The target is a putative NTP pyrophosphohydrolase protein from unclassified Caudoviricetes.

Target sequence: MHIDYSKFINDVSAFHDITDTPNRDVPTKLSEAEIQLRCNLNREEDREFYEASVLHPSFFVAEGVDKIYVVAGTLVQMGLKDRINHRCEFLPFNNYWHGLELYDEMFLRAVQNNQLEAVVDASIAKIYLTCQILIDRKLDGCVMPMWDAIHGANMAKADPVTGKCRKREDGKVLKPEGWQPANILSTFHTWEASQTVTA

Starting minibinder sequence: MTEEEIRELAEDRVEYLREEMPGLSEEVLDEALEAMIEIIRAGSEGDNPLSVFDFYFSRLETVLGLSDSEITSIFSRLPFKRVN

This is the structural model for those sequences.
């Protein structure tokens, strides 16, 4: 699987722009409110990805995308956009789930303490290990179609007149009237059908 | 991994800590070395290194008196520039 980190960063940067969520070009420590938001978002997606591993594969891929999305959002908000394309040395693991659990924890601690370099290292490790788990399940081909569906649904949260999203008092993006979530099952089945034709 | 390979990797990381965090005591560096060896060993043997990490994090905090920020810095990888 080829991981297009630039696409992840660019798409999430666009989402931050329409939500007036910080999109920074210079490494920047987060405020206490920003730390709380990013840690809560990442903690939630970390848990949901683990839980989805025993669900239908479409939901498992979707939660993997959501997990990557919030990791990229943290990098964009901290001004670390150009760092996600660097390779780092990771601690060796025979079990990718065990490695992911460690780096999920290290990521949250790094964000909580505004340790910018540790956030970069843990972000790259989290994305790599998430992708390796999906590769082992032969689901990696569905990642980019699912990313596009979820990102499209996120961008559709914008008011068509203003081009901007509305936000709750805690910073969470609100859904406009008539908004539809990504069609996870349809996206998966379309990808699955395309593999049968090309095989 | 052999025990020699595990120790060599852990020692390289502690040497990085000596350079980047010169205020750490030898007692802290010894504990960090032991932690790195045990985390790497757990991962290479297919065990879950998170419980090993939590154990040593707690020891560095409660026994050696380090802050969360100091301990997070100890366990961070080498700067993102260490690519092969």
């Amino acid at each position: 699987m080829h991981i297009d980190y630039s696409k992840f960063i660019n798409d999430v940067s666009a989402f931050h722009d329409i939500t007036d969520t910080p999109n920074r070009d210079v490494p920047t420590k987060l405020s206490e409110a920003e730390i709380q938001l990013r840690c809560n978002l990442n903690r939630e997606e970390d848990r949901e990805f683990y839980e989805a591993s025993v669900l239908h594969p479409s939901f498992f891929v979707a939660e993997g995308v959501d997990k990557i999305y919030v990791v990229a959002g943290t990098l964009v908000q901290m001004g670390l956009k150009d760092r996600i394309n660097h390779r780092c040395e990771f601690l060796p693991f025979n079990n990718y789930w065990h490695g992911l659990e460690l780096y999920d924890e290290m990521f949250l601690r790094a964000v909580q303490n505004n340790q910018l370099e540790a956030v970069v290292d843990a972000s790259i490790a989290k994305i790599y290990l998430t992708c390796q788990i999906l590769i082992d399940r032969k689901l990696d081909g569905c990642v980019m179609p699912m990313w596009d569906a979820i990102h499209g649904a996120n961008m559709a949260k914008a008011d068509p007149v203003t081009g901007k999203c509305r936000k709750r008092e805690d910073g969470k993006v609100l859904k406009p009237e008539g908004w539809q979530p990504a069609n996870i099952l349809s996206t998966f089945h379309t990808w699955e059908a395309s593999q049968t034709v090309t095989a | 991994m052999t025990e020699e390979e595990i120790r060599e990797l852990a020692e390289d990381r502690v040497e990085y800590l000596r350079e980047e965090m010169p205020g750490l005591s030898e007692e802290v560096l010894d504990e960090a070395l032991e932690a790195m060896i045990e985390i790497i060993r757990a991962g290479s043997e297919g065990d879950n290194p998170l419980s090993v990490f939590d154990f040593y994090f707690s020891r560095l905090e409660t026994v050696l008196g380090l802050s969360d920020s100091e301990i997070t810095s100890i366990f961070s990888r080498l700067p993102f520039k260490r690519v092969n």

Every structure and binding outcome described here comes from computation, not from experimental measurement.

## Mutant 1: P49S/L60F/R77P

Binder Pro49, in helix 3, nestles against target Phe93, His98 and Leu102. Leu60 in the same helix has no consistent target contact, and Arg77 in helix 4 only grazes target Asp121.

Predicted binding is reduced, so the starting design stays. The mutant cannot be placed reliably on the target. Serine may give up useful nonpolar contact, or the new proline may distort helix 4, but the three edits cannot be separated.

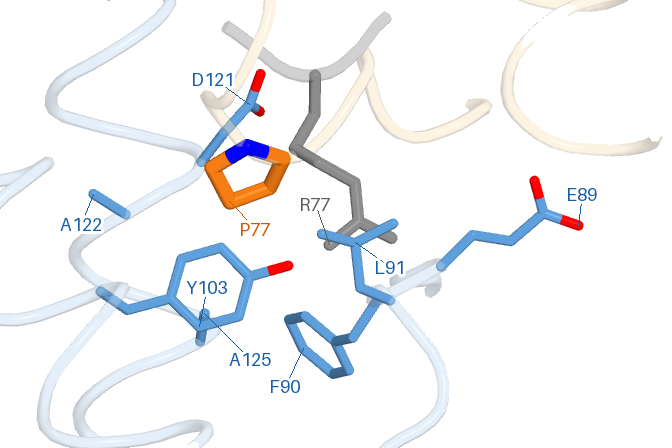
R77P near target Tyr103, Asp121 and Ala122, with the old side chain in gray, the new one in orange and target residues in blue. These views use one predicted model apiece and draw its polar contacts as dashes; the text goes by what most predictions agree on, which may be fewer bonds.

## Mutant 2: S73V/F80H

Ser73, in binder helix 4, hydrogen-bonds to target Gln115. Phe80, in the binder's tail, sits loosely beside target Cys88, Val120 and Asp121.

The pair is predicted to be tolerated, but is not kept. Val73 rests against Gln115, His80 meets target Glu89, and binder Thr72 loses its contact with target Arg109. The contacts gained and lost may roughly cancel.

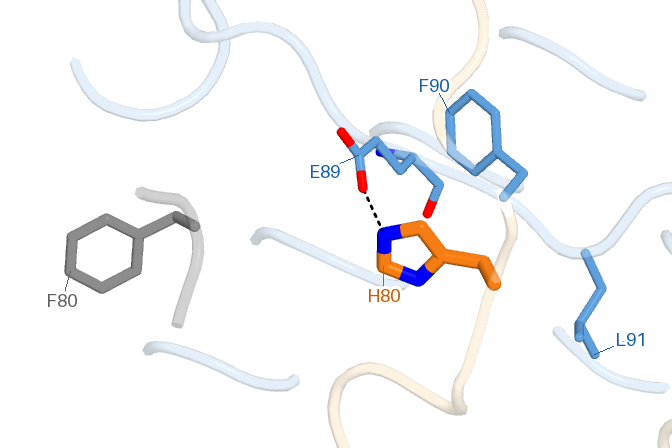
F80H near target Glu89, Phe90 and Leu91, with the old binder overlaid on the new pose.

## Mutant 3: R82Q

Arg82, near the end of the binder's tail, forms a salt bridge with target Glu89. Glutamine keeps a polar side chain but removes the charge.

Predicted binding is essentially unchanged, and arginine stays. Gln82 finds no lasting partner, which suggests that this salt bridge contributes little in the starting design. Charge pairs on flexible tails often compete poorly with water.

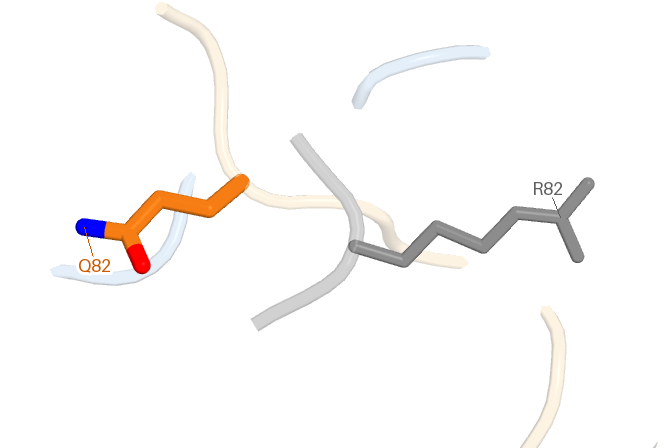
R82Q, with no target residue close enough to be drawn.

## Mutant 4: P49Y/S69L

Tyrosine replaces the compact binder Pro49 beside target Phe93, His98 and Leu102. In binder helix 4, leucine replaces Ser69, a hydrogen-bond partner of target Gln115.

This mutant underperforms the starting design in silico and is dropped. No dependable binding arrangement emerges. Tyrosine may be too bulky for proline's niche, and leucine's side chain cannot hydrogen-bond, so either edit could be responsible.

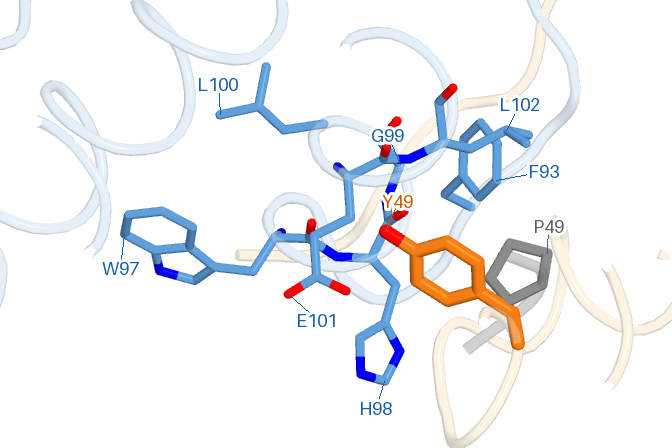
P49Y overlaid on the earlier pose, near target Phe93, His98 and Leu102.

## Mutant 5: L50N/F80Y

Leu50, in binder helix 3, lies along target Glu101, Leu102 and Glu105. Binder Phe80 makes only glancing contact with target Cys88, Val120 and Asp121.

The result is a predicted loss, and neither edit is kept. The binder's position becomes uncertain. Leucine can cover both a hydrophobic neighbour and the carbon stems of glutamates, a job that polar asparagine probably does less well, though the tyrosine may also contribute.

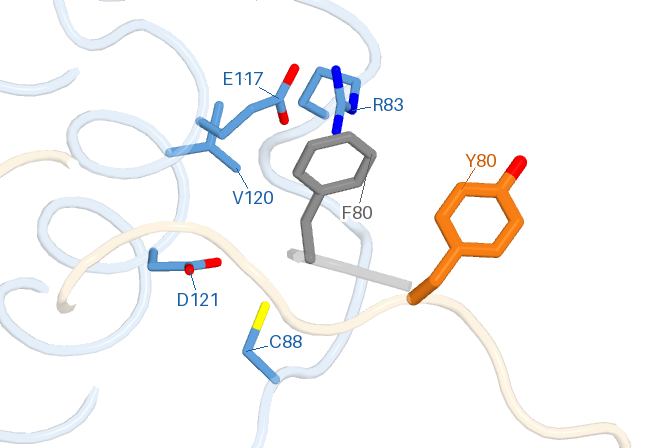
F80Y overlaid on the earlier pose, near target Cys88, Val120 and Asp121.

## Mutant 6: D68N

Asp68, in binder helix 4, just brushes target Asn113. Asparagine has nearly the same shape without the negative charge.

Predicted affinity is lower, so aspartate stays. The mutant has no well-defined placement, which that one faint contact does not explain. A negative charge here may help attract the nearby target Arg109.

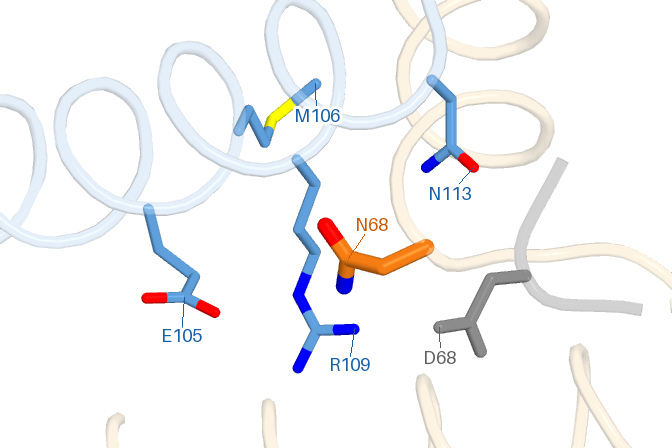
D68N overlaid on the earlier pose, near target Arg109 and Asn113.

## Mutant 7: L9F/F53D/L78Y

Phe53, in binder helix 3, presses against target Leu102, Met106 and Arg109. Leu9 in helix 1 skims target Pro92, while Leu78 in helix 4 has no regular target partner.

Together the edits are predicted to be damaging, and they are discarded. The model finds no convincing complex. A plausible cause is the cost of setting a charged aspartate against leucine and methionine, although the two larger aromatics could also disturb the binder's fold.

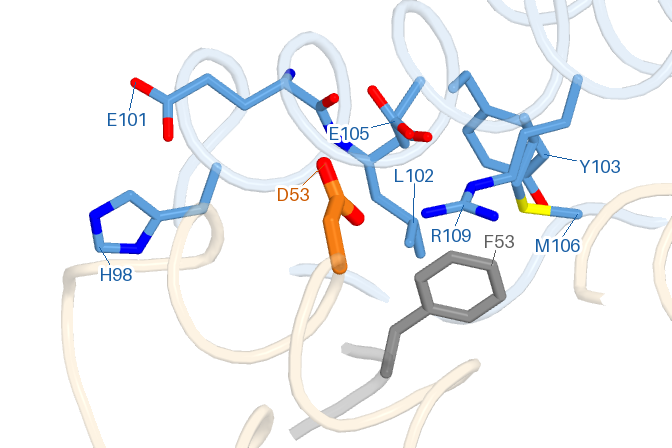
F53D overlaid on the earlier pose, near target Leu102, Met106 and Arg109.

## Mutant 8: E31V/S44V/L66G

Ser44, in binder helix 2, shares a backbone hydrogen bond with target Asn94. Neither Glu31 in that helix nor Leu66 in a binder loop consistently reaches the target.

Predicted binding is improved, making this the best design so far, and all three edits carry forward. Val44 only lightly touches target Pro92 and Asn94, and the other two positions still lack partners.

Elsewhere, binder Met36 now meets target Leu91, and binder Arg13 hydrogen-bonds to the backbone of target Glu89, although binder Asp12 also approaches that like charge. The gain may come from a shift in how the binder sits, with no single edit demonstrably responsible.

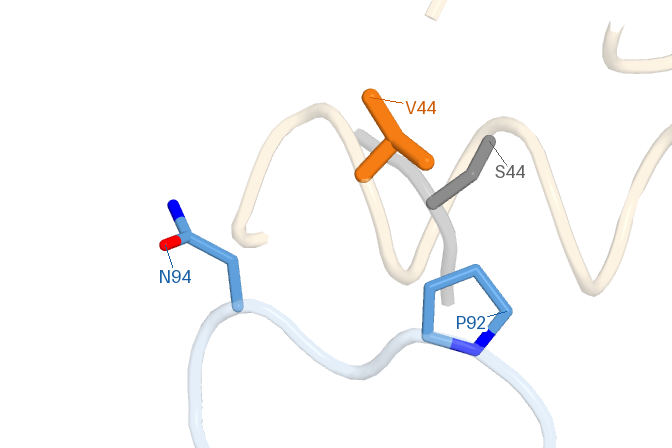
S44V beside target Pro92 and Asn94.

## Mutant 9: M36K

Met36, in binder helix 2, has just acquired its contact with target Leu91. Lysine is similarly long and flexible but ends in a charge.

The swap brings a predicted loss and is not kept. The binder no longer settles into a clear position. Leu91 probably needs a nonpolar neighbour, since it offers nothing to compensate a lysine for shedding water.

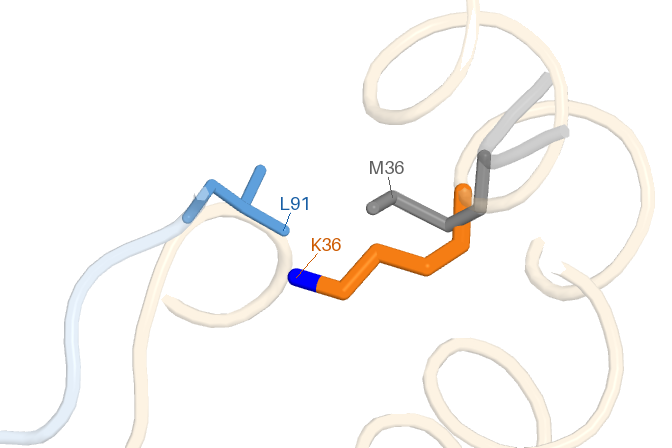
M36K beside target Leu91.

## Mutant 10: G43A/F80Y/K81H

Binder Gly43, in helix 2, and Lys81, in the tail, make backbone-to-backbone hydrogen bonds with target Asn94 and Glu89, respectively. In the best design so far, binder Phe80 is tucked among target Cys88, Phe90, Tyr103 and Asp121.

Predicted affinity is lower, and the edits are dropped. Ala43 keeps its bond and adds contact with target Phe93, while binder Asp12 moves clear of Glu89. However, Tyr80 and His81 only skim the target loop, and the tail's backbone bond to Glu89 disappears. A loosened tail seems the likeliest explanation.

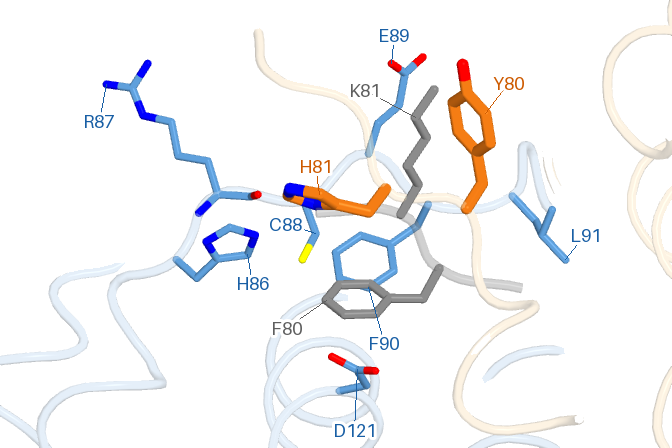
F80Y/K81H beside target residues His86 to Leu91 and Asp121.

## Mutant 11: N48D/F53Q/R82K

Asn48, in a binder loop, touches target His98 and hydrogen-bonds to target Glu101. Binder Phe53 covers target Leu102, Met106 and Arg109. Binder Arg82 now hydrogen-bonds to target His86 and forms salt bridges with target Glu117 and Asp121.

Predicted binding is sharply reduced, and nothing carries forward. Without a trustworthy complex, all three edits are suspects: aspartate may repel Glu101, glutamine removes an aromatic surface, and lysine cannot reproduce arginine's spread of hydrogen bonds.

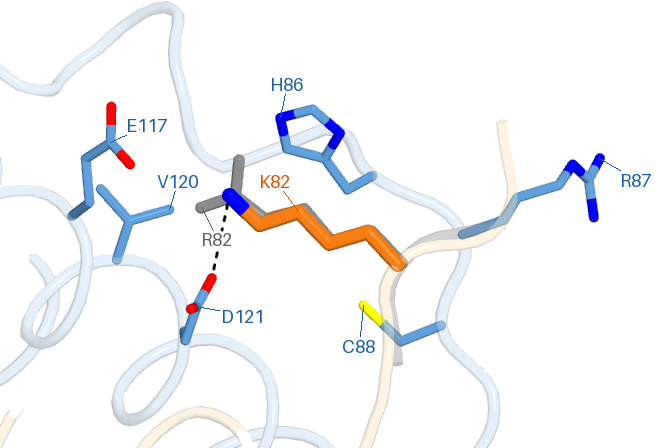
R82K near target His86, Glu117 and Asp121.

## Mutant 12: S76K/K81N/R82M

Ser76, in binder helix 4, sits against target Ala118. In the binder's tail, Lys81 pairs with the backbone of target Glu89, and Arg82 engages target His86, Glu117 and Asp121.

This combination badly underperforms in silico and is set aside. Its binding geometry is unresolved. Methionine cannot replace arginine's salt bridges, and Lys76 may crowd Ala118. Arg82 could matter more with its present partners than when R82Q was tolerated, but this mutant does not isolate it.

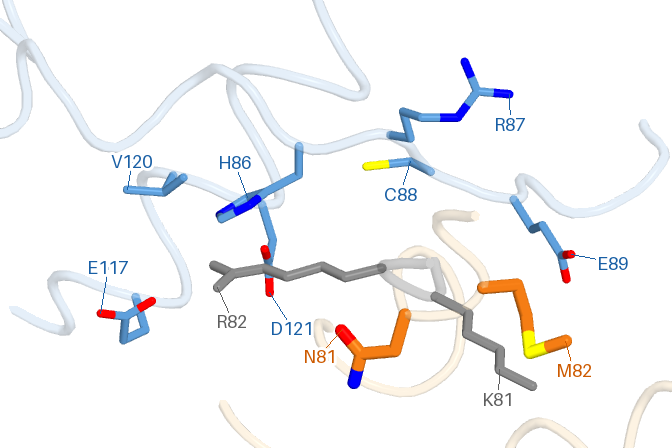
K81N/R82M overlaid on the earlier pose, near target His86, Glu89, Glu117 and Asp121.

## Mutant 13: D54Y/D68E

Asp54, in binder helix 3, makes marginal contact with target Arg109, and in the starting design lay near the like-charged target Glu105. Asp68, in binder helix 4, only just reaches target Asn113.

The pair gives a predicted gain and joins the best design so far. Tyr54 lies against Glu105, Glu68 forms a salt bridge with Arg109, and binder Val44 settles onto target Pro92. Glutamate keeps the charge that D68N removed and extends its reach, while tyrosine replaces an acid beside an acidic patch. Either or both could account for the gain.

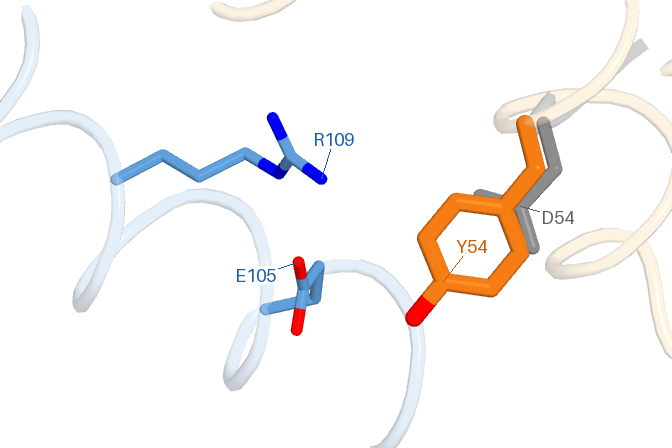
D54Y beside target Glu105 and Arg109.

## Mutant 14: L9F/F53N/Y54A

Binder Leu9 now rests on target Pro92. In binder helix 3, Phe53 spans target Leu102, Glu105, Met106 and Arg109, with Tyr54 alongside on Glu105.

A large predicted loss follows, and the edits are rejected. The binder has no reliable placement. Removing adjacent aromatic rings probably strips away much of helix 3's contact surface. Every polar replacement of Phe53 has accompanied a loss, though always alongside other edits.

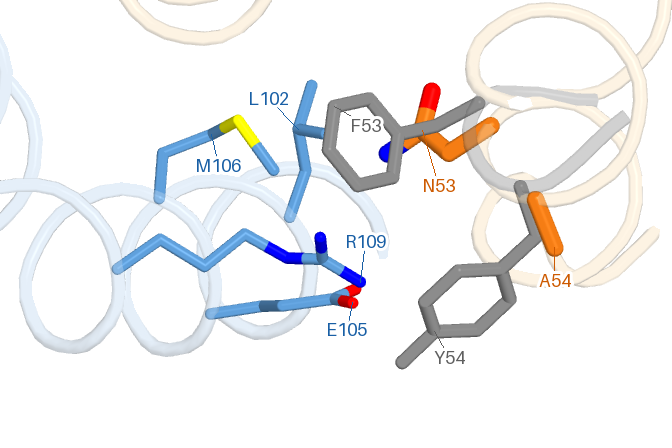
F53N/Y54A near target Leu102, Glu105, Met106 and Arg109.

## Mutant 15: R13F/G43S/N48S

Arg13, in binder helix 1, hydrogen-bonds to the backbone of target Glu89. Binder Gly43 pairs with the backbone of target Asn94, and binder Asn48 engages target His98 and Glu101.

Predicted affinity is much lower, so the best design so far stands. Both serines preserve their predecessors' contacts, and there are even additions, including a salt bridge from binder Lys81 to Glu89. But Phe13 only brushes target Glu89, Phe90 and Leu91, and binder Val44 loses its hold on target Pro92. Losing Arg13's hydrogen bond may matter, though the contacts do not fully explain so large a drop.

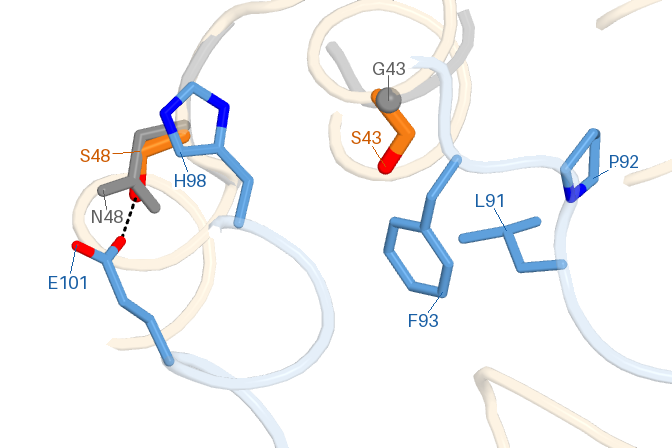
G43S/N48S near target Phe93, His98 and Glu101.

## Mutant 16: F57A/S76R/R77Q

Phe57, in binder helix 3, leans on target Arg109. In binder helix 4, Ser76 touches target Ala118, while Arg77 has no persistent partner.

These edits are predicted to be strongly damaging and are not retained. Ala57 loses touch with Arg109, whereas Arg76 contacts target Glu117 and Ala118 and forms a salt bridge with target Asp121. The missing ring may outweigh those additions, or arginine may be costly to accommodate. A new salt bridge does not guarantee a better design.

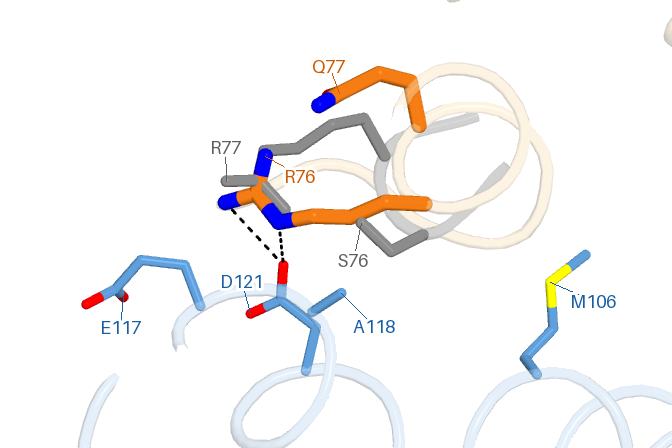
S76R/R77Q near target Glu117, Ala118 and Asp121.

## Mutant 17: P79I

Pro79, at the end of binder helix 4, sits against target Leu91, Tyr103 and Met106, with a backbone hydrogen bond to Tyr103.

Predicted binding is greatly improved, and this edit carries forward. Ile79 keeps all three neighbours and also reaches target Leu102. Binder Arg13 gains a salt bridge with target Glu89 and contact with Leu91, and binder Met1 meets target Pro92.

The bond to Tyr103 goes, as do some contacts made by binder Ile40, Asn48 and Ser76. The larger, branched side chain probably fills this hydrophobic patch well enough to repay those losses.

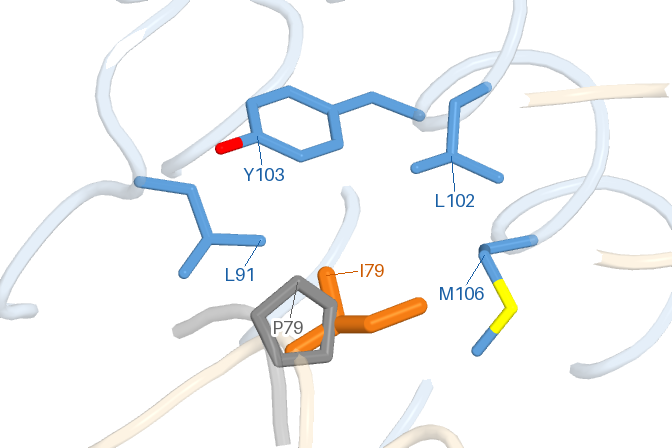
P79I among target Leu91, Leu102, Tyr103 and Met106.

## Mutant 18: D12Q

Asp12, in binder helix 1, lies near target Glu89, putting two negative charges close together. Glutamine removes one of them.

Predicted affinity is about the same, and the edit is not adopted. Gln12 makes no sustained target contact. Any repulsion was probably weak, perhaps softened by water or by the neighbouring binder Arg13.

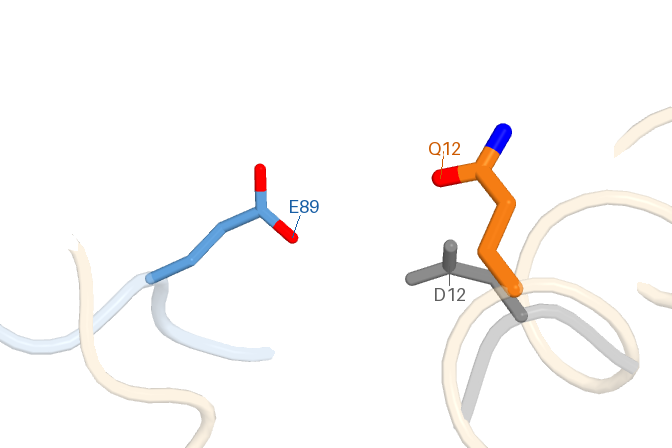
D12Q near target Glu89.

## What this target wants from a binder

The best design overall is mutant 17, which carries E31V/S44V/D54Y/L66G/D68E/P79I. It far outperforms the starting design in silico, and its interface is modelled with confidence.

Final sequence: MTEEEIRELAEDRVEYLREEMPGLSEEVLDVALEAMIEIIRAGVEGDNPLSVFYFYFSRLETVLGGSESEITSIFSRLIFKRVN

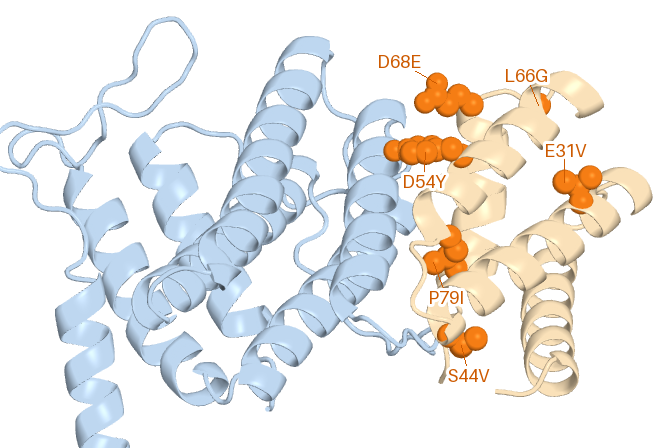
The final complex, with the target in pale blue, the binder in pale orange and side chains that differ from the start as orange spheres.

The predictions favor nonpolar cover for target Leu91, Leu102, Tyr103 and Met106. The clearest evidence comes from single binder edits: isoleucine does far better than proline at 79, and methionine does better than lysine at 36. Combined edits also support keeping the binder's compact Pro49, aliphatic Leu50 and aromatic Phe53, Tyr54 and Phe57.

Around that core, the predictions favor an acid at binder position 68, with glutamate reaching target Arg109. Less directly, they support binder Arg13 beside target Glu89, and a closely held tail, with Phe80 against target Tyr103, the backbone of Lys81 paired with Glu89, and Arg82 facing target Glu117 and Asp121.

The changes to avoid, according to these models, are charged or polar side chains on the hydrophobic patch, loss of helix 3's aromatic rings, and neutralizing position 68. Contacts at the rim, such as those of binder Asp12 and Ser73, appear more forgiving.